# Minibinder design against molybdenum cofactor guanylyltransferase

A loop phenylalanine, set beside a proline, is the landmark of this site on molybdenum cofactor guanylyltransferase from Gammaproteobacteria. The surface around it consists mostly of loops and mixes aliphatic with charged side chains. The binder is a 63-residue miniprotein. All structures and binding effects described here are predicted by computation, and none is measured.

Target sequence: MTPLNGLILTGGYSRRMGQDKALIDLEGMTLLDRTYNLLSPFVEQVYVSIRHDQINDVKRAQYPLIIDQVGYAGPIAGILSAGDYDPHSGWLVVACDMPFLDSQTIDQLIHARNLETTATLFQSIDESGVEPLCAIYEPRFFSAISSDSKLIKNASPRETLSKMDLEILNPLNPDALLSANVSIEEITNRPG

Starting binder: MSEPVAEVNGVPIRNPALELVLDVLFPDQSDETMAEFLEENAEEQAEMTLEELFERAKEFLSR

This is the structural model for those sequences.
Amino acid sequence: MTPLNGLILTGGYSRRMGQDKALIDLEGMTLLDRTYNLLSPFVEQVYVSIRHDQINDVKRAQYPLIIDQVGYAGPIAGILSAGDYDPHSGWLVVACDMPFLDSQTIDQLIHARNLETTATLFQSIDESGVEPLCAIYEPRFFSAISSDSKLIKNASPRETLSKMDLEILNPLNPDALLSANVSIEEITNRPG
Amino acid sequence: MSEPVAEVNGVPIRNPALELVLDVLFPDQSDETMAEFLEENAEEQAEMTLEELFERAKEFLSR
Repeated sequence: MTPLNGLILTGGYSRRMGQDKALIDLEGMTLLDRTYNLLSPFVEQVYVSIRHDQINDVKRAQYPLIIDQVGYAGPIAGILSAGDYDPHSGWLVVACDMPFLDSQTIDQLIHARNLETTATLFQSIDESGVEPLCAIYEPRFFSAISSDSKLIKNASPRETLSKMDLEILNPLNPDALLSANVSIEEITNRPG
Repeated sequence: MSEPVAEVNGVPIRNPALELVLDVLFPDQSDETMAEFLEENAEEQAEMTLEELFERAKEFLSR
């Protein structure tokens, strides 16, 4: 049986509040805390993805950490680092900027898990493709990339996934997947 | 006492939950539309939960 671990992607910045979005506090719990509590019943262990320059961030360090590997940018860096950390595990990957994500939606992914595919994920809300930041990535995903690095070179996560065998779902609760419109990668590439 | 954490068109945001609701539900809305929502219920919004604000914003956008 292929085990399942969790990975929380904590990138994202609120320009209006001038702060790290993962650490926005709602009644004593950060978005990171809320996401951790949501995932932990479903997986063996939840890890938090960090950049190397965040290694001294005490709020993130209260959780097990996986440091993003050098050579990639954006959310794919965290995802690939999880695969390197444990290549025999599936990885439930969730960005913490989906504040309405619920257990029904996680349960949907887990029940649809297909070890013969590379990933299990939802059709994106705008129907332009798939949602890469609420998904289960299987060992086959990481093996495919190791065998052909062109799958990720100069490609968005959606482009990479478009070339793979996927289990694609329609969300029972589409509101659960609402997040900021712009990916971490798009934010860093957009002019001010 | 309640200091603004952000603003839109000079309209203050004092409740962090409100910022999240704006990010999630208003991504394609103008600053004027966001400011209109903020002003409509300003006193009540300061004390509302994320869930309550989410429902208020959905109602506002459905008009």

In the starting model, binder helix 1 sets Leu20 against target Ile24, Leu26 and Leu31, and Val24 against target Pro99, Phe100, Leu178 and Ser179. Glu19, Leu22 and Asp23 of the same helix join Val5 and Ala6 of strand 1 around the target loop bearing Arg16 and Met17. From helix 3, Leu50 and Phe54 meet target Phe100, while Lys58 pairs with target Asp175.

Each round applies one or more swaps to the parent sequence, meaning the best design up to that point, and is judged against it.

1. Gln29Lys is computed to be favorable and enters the parent sequence. This binder loop position has no lasting contact with the target as either glutamine or lysine. Elsewhere, binder Asp23 loses its salt bridge to target Arg16, so the contacts do not explain the gain.

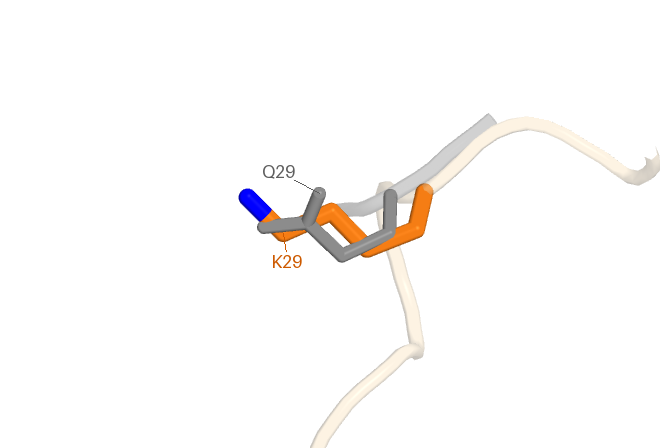
Gln29Lys, with no target residue near enough to draw; close-ups show the old side chain in gray, the new one in orange and target residues in blue. Throughout, dashed lines are the polar contacts of just the one model drawn; some don't hold up in repeat predictions, and the text doesn't count them.

2. Glu19Phe underperforms in silico. The helix 1 glutamate hydrogen-bonds to target Ser14, lies against Arg16 and Met17, and forms a salt bridge with Arg16. Phenylalanine keeps only Met17 and reaches target Gln19 and Ile24 instead. The binder shifts, making new polar contacts with target Ser14 and Arg16 but pulling its own Val5 and Ala6 off that loop. The ring may cost more by displacing strand 1 than the new contacts repay.

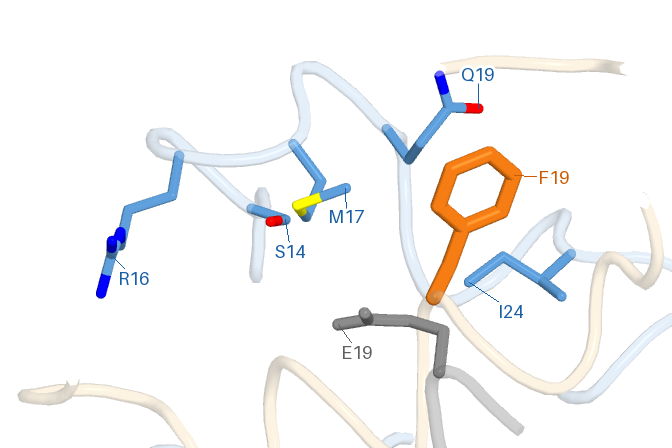
Glu19Phe with target Ser14, Arg16, Met17, Gln19 and Ile24.

3. Ala6Leu/Glu19Val gives a predicted loss. Leu6 on strand 1 touches target Gln19 in place of Arg16 and Met17, while Val19 gives up the glutamate's polar bonds and sits against target Met17, Gln19 and Ile24. The binder moves again, and its Val5 leaves target Met17 as its Ile13 arrives there. A disturbed fit against this loop is a plausible cause, though the swaps cannot be judged separately.

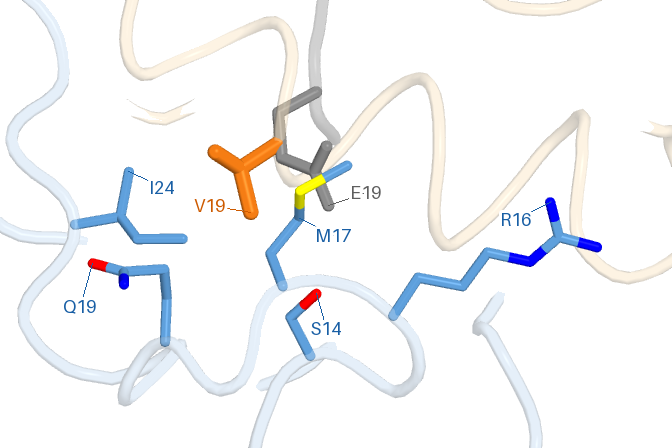
Glu19Val with target Ser14, Arg16, Met17, Gln19 and Ile24.

4. With Val8Ile/Glu19Leu, predicted binding is greatly reduced. Val8 on strand 1 only grazes target Arg16, and isoleucine makes no stable contact. Leu19 retains just target Met17 from the glutamate's partners. Binder Met34 picks up target Arg16, but Val5 and Ala6 lose their hold on the loop. Making these positions more hydrophobic apparently does not compensate for unseating the strand.

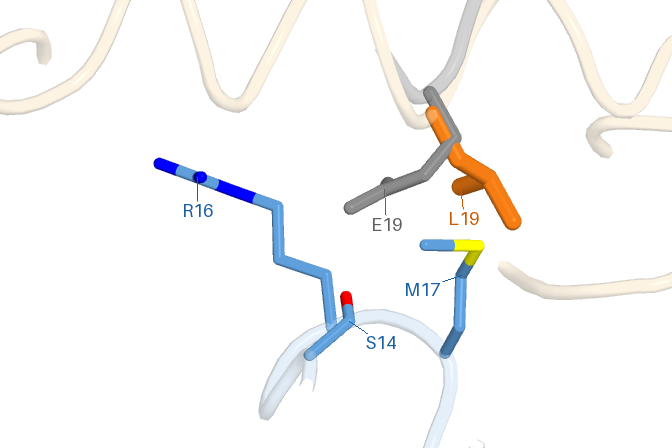
Glu19Leu with target Ser14, Arg16 and Met17.

5. Ala6Ser/Asp23Trp is computed to be strongly unfavorable. In the parent sequence, Asp23 of helix 1 forms a salt bridge with target Lys21 and touches Ala180. Tryptophan spreads across target Met17, Lys21, Ile24, Ala180 and Ile184, but cannot supply the charge pairing. Ser6 loses the alanine's contacts, and as the binder shifts, Val5 leaves target Met17 and Glu19 loses its hydrogen bond to target Ser14. The larger side chain covers more target here, seemingly at its neighbors' expense, although the serine may share the blame.

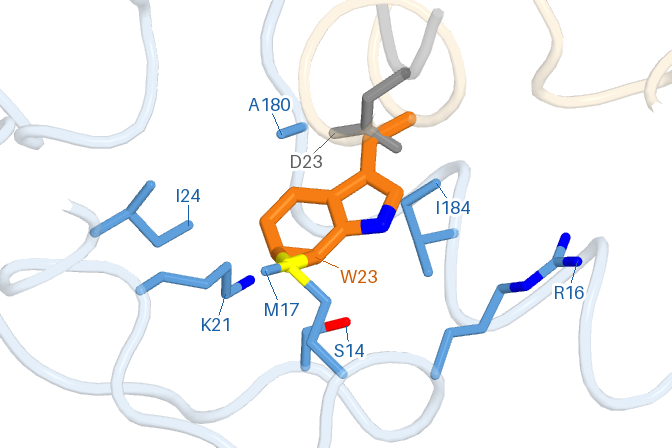
Asp23Trp with target Ser14, Arg16, Met17, Lys21, Ile24, Ala180 and Ile184.

6. Leu38Ile/Phe54His brings a predicted gain, and both swaps are carried forward. Position 38 in helix 2 has no persistent target contact before or after. In helix 3, His54 gives up target Leu178, stays against Phe100 and Asp175, and adds a hydrogen bond to Asp175. A ring that can donate a hydrogen bond plausibly suits this border between aromatic and acidic residues, though neither swap is tested alone. Binder Pro16 and Leu25 also gain contact with target Met17 and Phe100, respectively. Binder Asp23 recovers its salt bridge to target Arg16, while Glu19 loses its hydrogen bond to target Ser14.

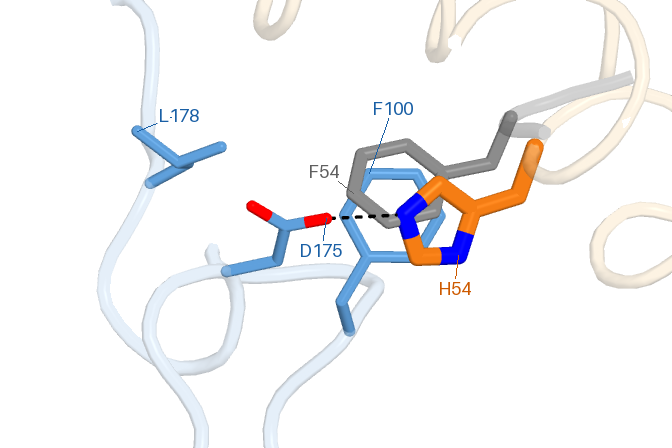
Phe54His with target Phe100, Asp175 and Leu178.

7. Glu7Arg/Leu50Phe underperforms by a wide margin in silico. Position 7 on strand 1 only brushes target Arg16 with either charge. Phe50 keeps the leucine's contacts with target Pro99 and Phe100, and adds Leu26 and a backbone hydrogen bond to Glu27. However, binder His54, a turn along helix 3, loses target Asp175 altogether, and Leu20 trades target Ile24 for Pro99. The bulkier ring may disturb the seating of helix 3, though an effect of the charge reversal is not excluded.

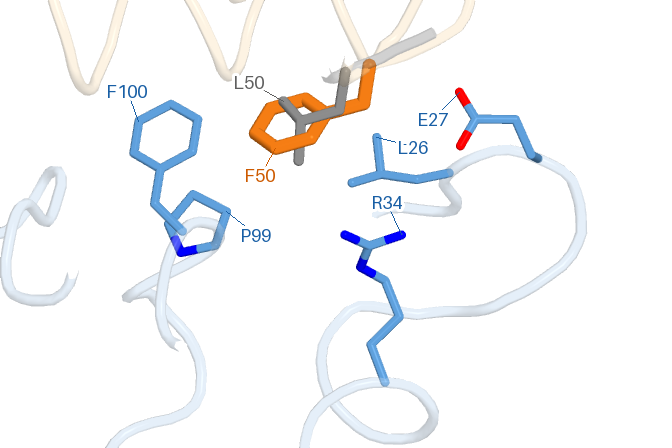
Leu50Phe with target Leu26, Glu27, Arg34, Pro99 and Phe100.

8. Leu20Ile leaves predicted binding essentially unchanged, so the parent sequence keeps leucine. Isoleucine occupies the same hydrophobic patch of target Ile24, Leu26 and Leu31 and also reaches Pro99. Meanwhile, binder Asp23 loses its salt bridge to target Arg16, and binder Thr49 parts from target Glu27. The patch seems to accept either aliphatic shape, with gains and losses roughly cancelling.

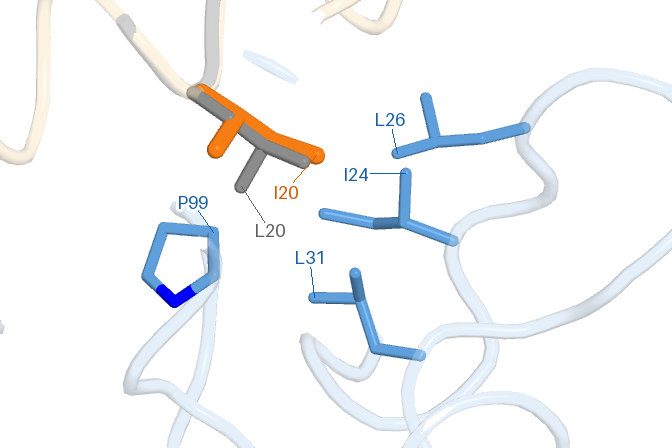
Leu20Ile with target Ile24, Leu26, Leu31 and Pro99.

9. Ala6Lys is computed to be unfavorable. The alanine methyl tucks against target Arg16 and Met17, whereas lysine hydrogen-bonds to target Gln19. The binder changes position, and its Val5, Pro16 and Glu19 all lose packing against the target loop. This isolated swap suggests that a long, positive side chain fits poorly where strand 1 approaches the arginine, whether through size, charge or both.

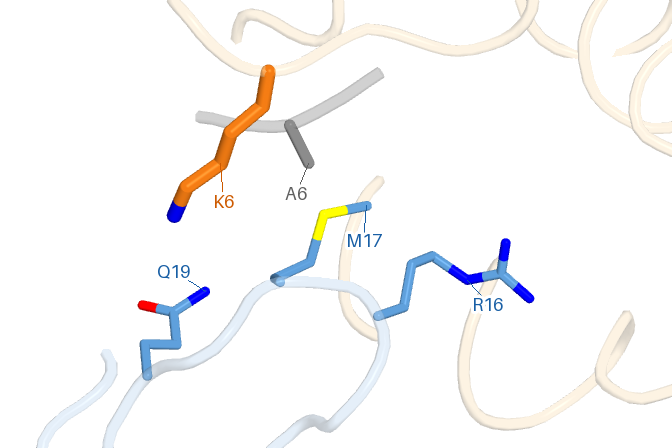
Ala6Lys with target Arg16, Met17 and Gln19.

10. Ala6Ile/Glu7Asp/Leu25Glu produces a large predicted loss. The binder cannot be placed reliably on the target, so there are no new contacts to interpret. In the parent sequence, Ala6 rests against target Arg16 and Met17, Glu7 skims Arg16, and Leu25 touches target Phe100. Added bulk at position 6 and a charge at position 25 could upset separate parts of the interface at once, but that is conjecture.

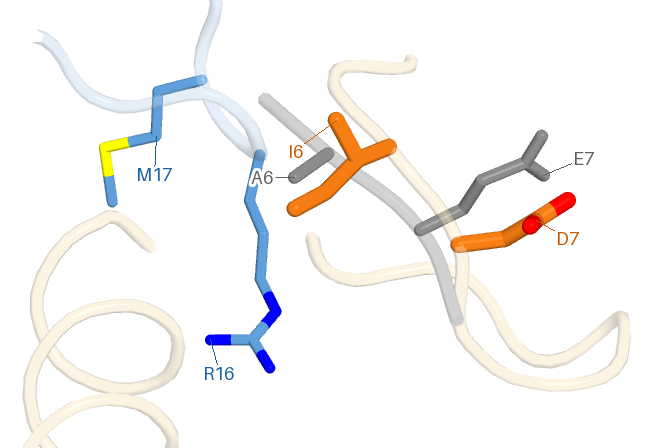
Ala6Ile/Glu7Asp with target Arg16 and Met17.

11. After Ala6Ser/Glu19Pro/Val24Leu, predicted binding is sharply reduced. Ser6 keeps only a faint contact with target Arg16. Pro19 touches target Met17 but has no salt bridge to Arg16, and binder Pro16 comes away from Met17. Leu24 retains the valine's partners and adds target Ala180. Proline may distort helix 1, serine may pack less well than alanine, and leucine may crowd its niche, but this round cannot distinguish among them.

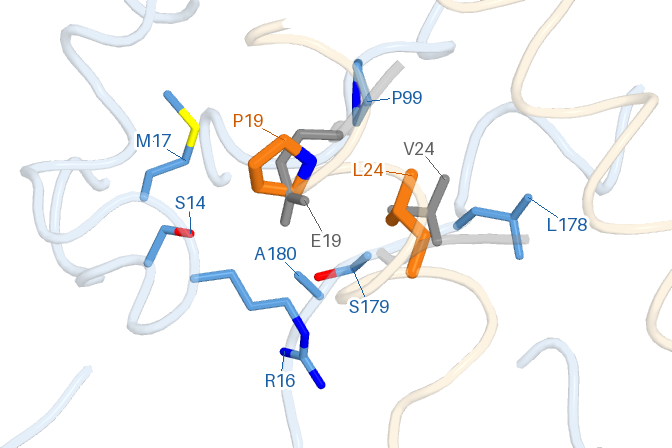
Glu19Pro/Val24Leu with target Ser14, Arg16, Met17, Pro99, Leu178, Ser179 and Ala180.

12. Leu25Glu on its own gives a predicted loss. The helix 1 leucine leans on target Phe100, while glutamate abandons that contact and puts a negative charge near target Asp175. Binder His54 loses its hydrogen bond to that aspartate, and Thr49 leaves target Glu27. Charge repulsion and lost hydrophobic contact probably both contribute. The heavier predicted loss in round 10 suggests that the strand swaps there do further harm.

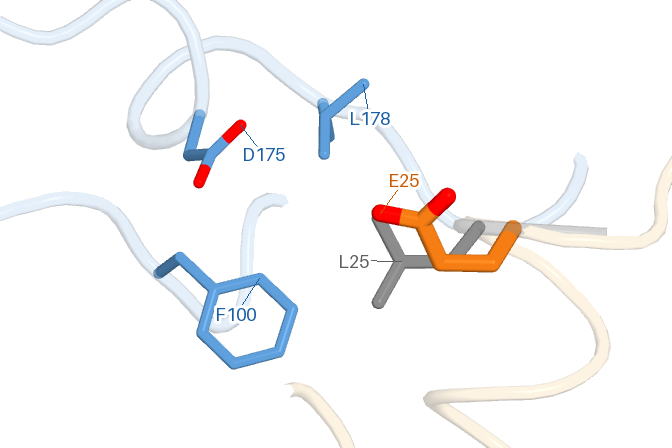
Leu25Glu with target Phe100, Asp175 and Leu178.

13. Val24Phe is computed to be highly unfavorable. Valine nestles among target Pro99, Phe100, Leu178 and Ser179, and the aromatic replacement exchanges Phe100 for Asp97. Binder Leu25 also loses target Phe100, and Asp23 loses target Ala180. The niche appears too tight to take a ring while helix 1 stays against the target's phenylalanine.

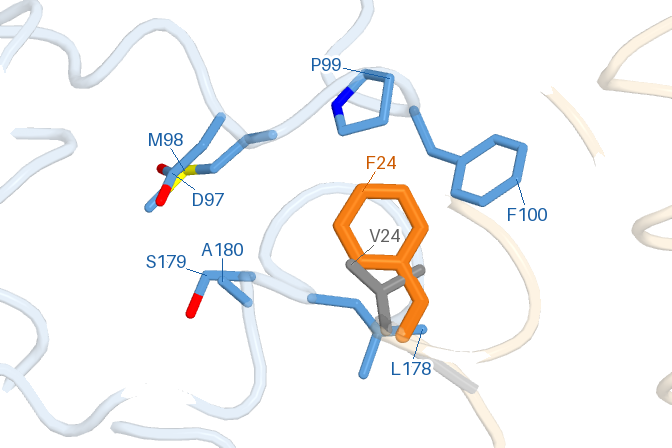
Val24Phe with target Asp97, Met98, Pro99, Phe100, Leu178, Ser179 and Ala180.

14. Leu50Tyr greatly underperforms the parent sequence in silico. Like phenylalanine in round 7, tyrosine keeps target Pro99 and Phe100 while adding Leu26 and a backbone hydrogen bond to Glu27. Once again binder His54 separates from target Asp175, and this time Leu25 also comes off target Phe100. With no accompanying swap, the result supports the inference that an aromatic ring at position 50 gains its contacts at the cost of more useful ones nearby.

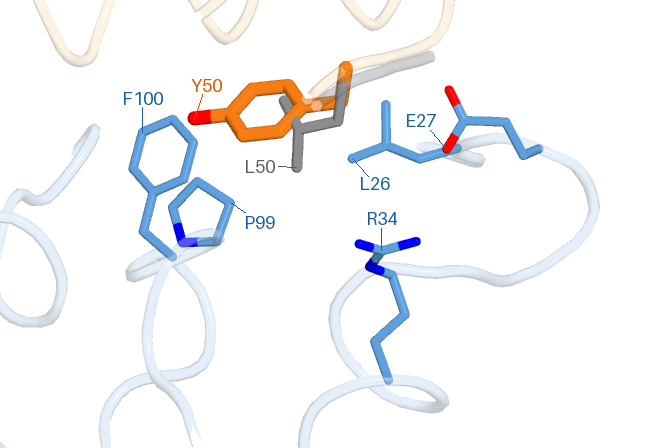
Leu50Tyr with target Leu26, Glu27, Arg34, Pro99 and Phe100.

15. Glu19Arg reduces predicted binding. The glutamate lies along target Arg16 and Met17 and pairs with the former's charge, whereas the new arginine contacts target Ile184 instead. Binder Val5 and Pro16 lose target Met17, and Ala6 loses target Arg16. A long, positive side chain may be both crowded and repelled beside this loop.

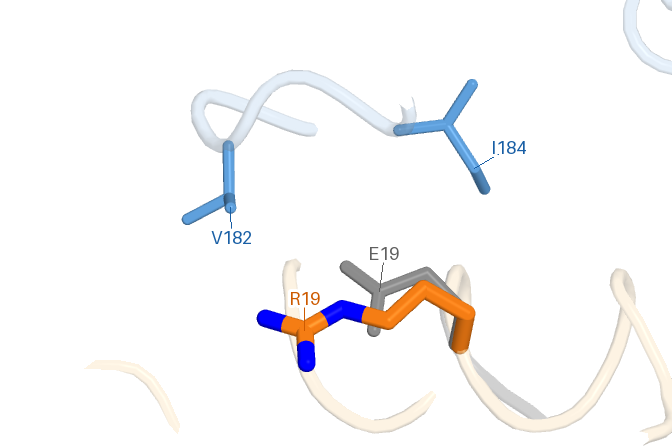
Glu19Arg, with the old binder laid onto the new pose, beside target Val182 and Ile184.

16. With Glu19Ala/Ala46Glu/Glu47Ser, predicted binding is improved, and all three swaps are kept. Ala19 stays against target Met17 but has no contact with Arg16. Binder Leu20 now reaches Met17, while Pro16 leaves it. Positions 46 and 47 in helix 2 have no stable target contact in either form. The contacts do not clearly explain the gain, and no single swap can be credited. Still, the salt bridge from position 19 appears dispensable in this setting, so the earlier predicted losses may owe more to the replacements or their companion swaps than to the missing glutamate.

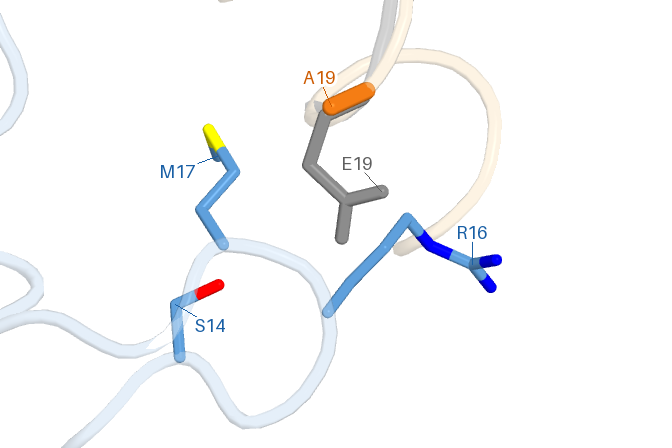
Glu19Ala with target Ser14, Arg16 and Met17.

The best design overall comes from round 16 and differs from the start by Glu19Ala/Gln29Lys/Leu38Ile/Ala46Glu/Glu47Ser/Phe54His. It far outperforms the starting binder in silico, and its interface is predicted with confidence.

Final binder: MSEPVAEVNGVPIRNPALALVLDVLFPDKSDETMAEFIEENAEEQESMTLEELHERAKEFLSR

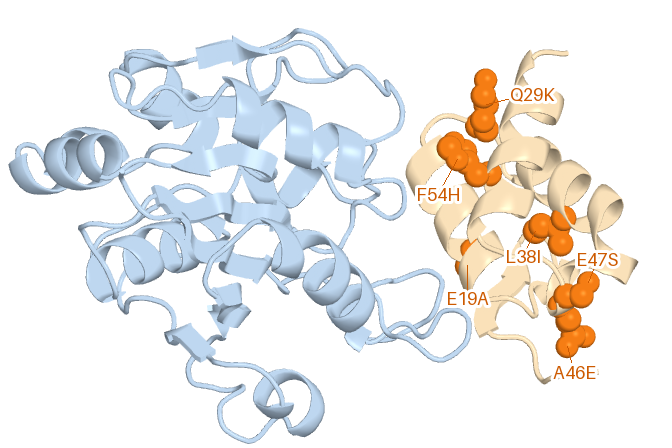
The whole final complex, with the target in pale blue, the binder in pale orange and side chains that differ from the start as orange spheres.

Against this target, the predictions favor a core of moderately sized aliphatic side chains. Binder Leu20 covers target Met17, Ile24, Leu26 and Leu31, and isoleucine fares about as well where tested. Binder Val24, Leu25 and Leu50 surround target Phe100, with the valine also fitting against Pro99 and the stretch from Leu178 to Ala180. At the edges, the preferred design offers matching polar groups: Asp23 pairs with target Arg16, while His54 and Lys58 give target Asp175 a hydrogen bond and a salt bridge.

Beside target Arg16 and Met17, the predictions favor small side chains, with alanine at binder positions 6 and 19, supported by Val5 and Leu22. Every variant in which Val5 leaves target Met17 is a predicted loss, as is every variant that replaces Ala6, although only lysine is tested there alone.

The predictions argue against aromatic rings at binder positions 24 and 50, an acid at 25, and bulky or positive side chains at 6 and 19. Tryptophan at 23 and proline at 19 are also suspect, though each appears only in combination. Overall, they favor side chains that let their neighbors stay seated over those that reach for extra contacts of their own.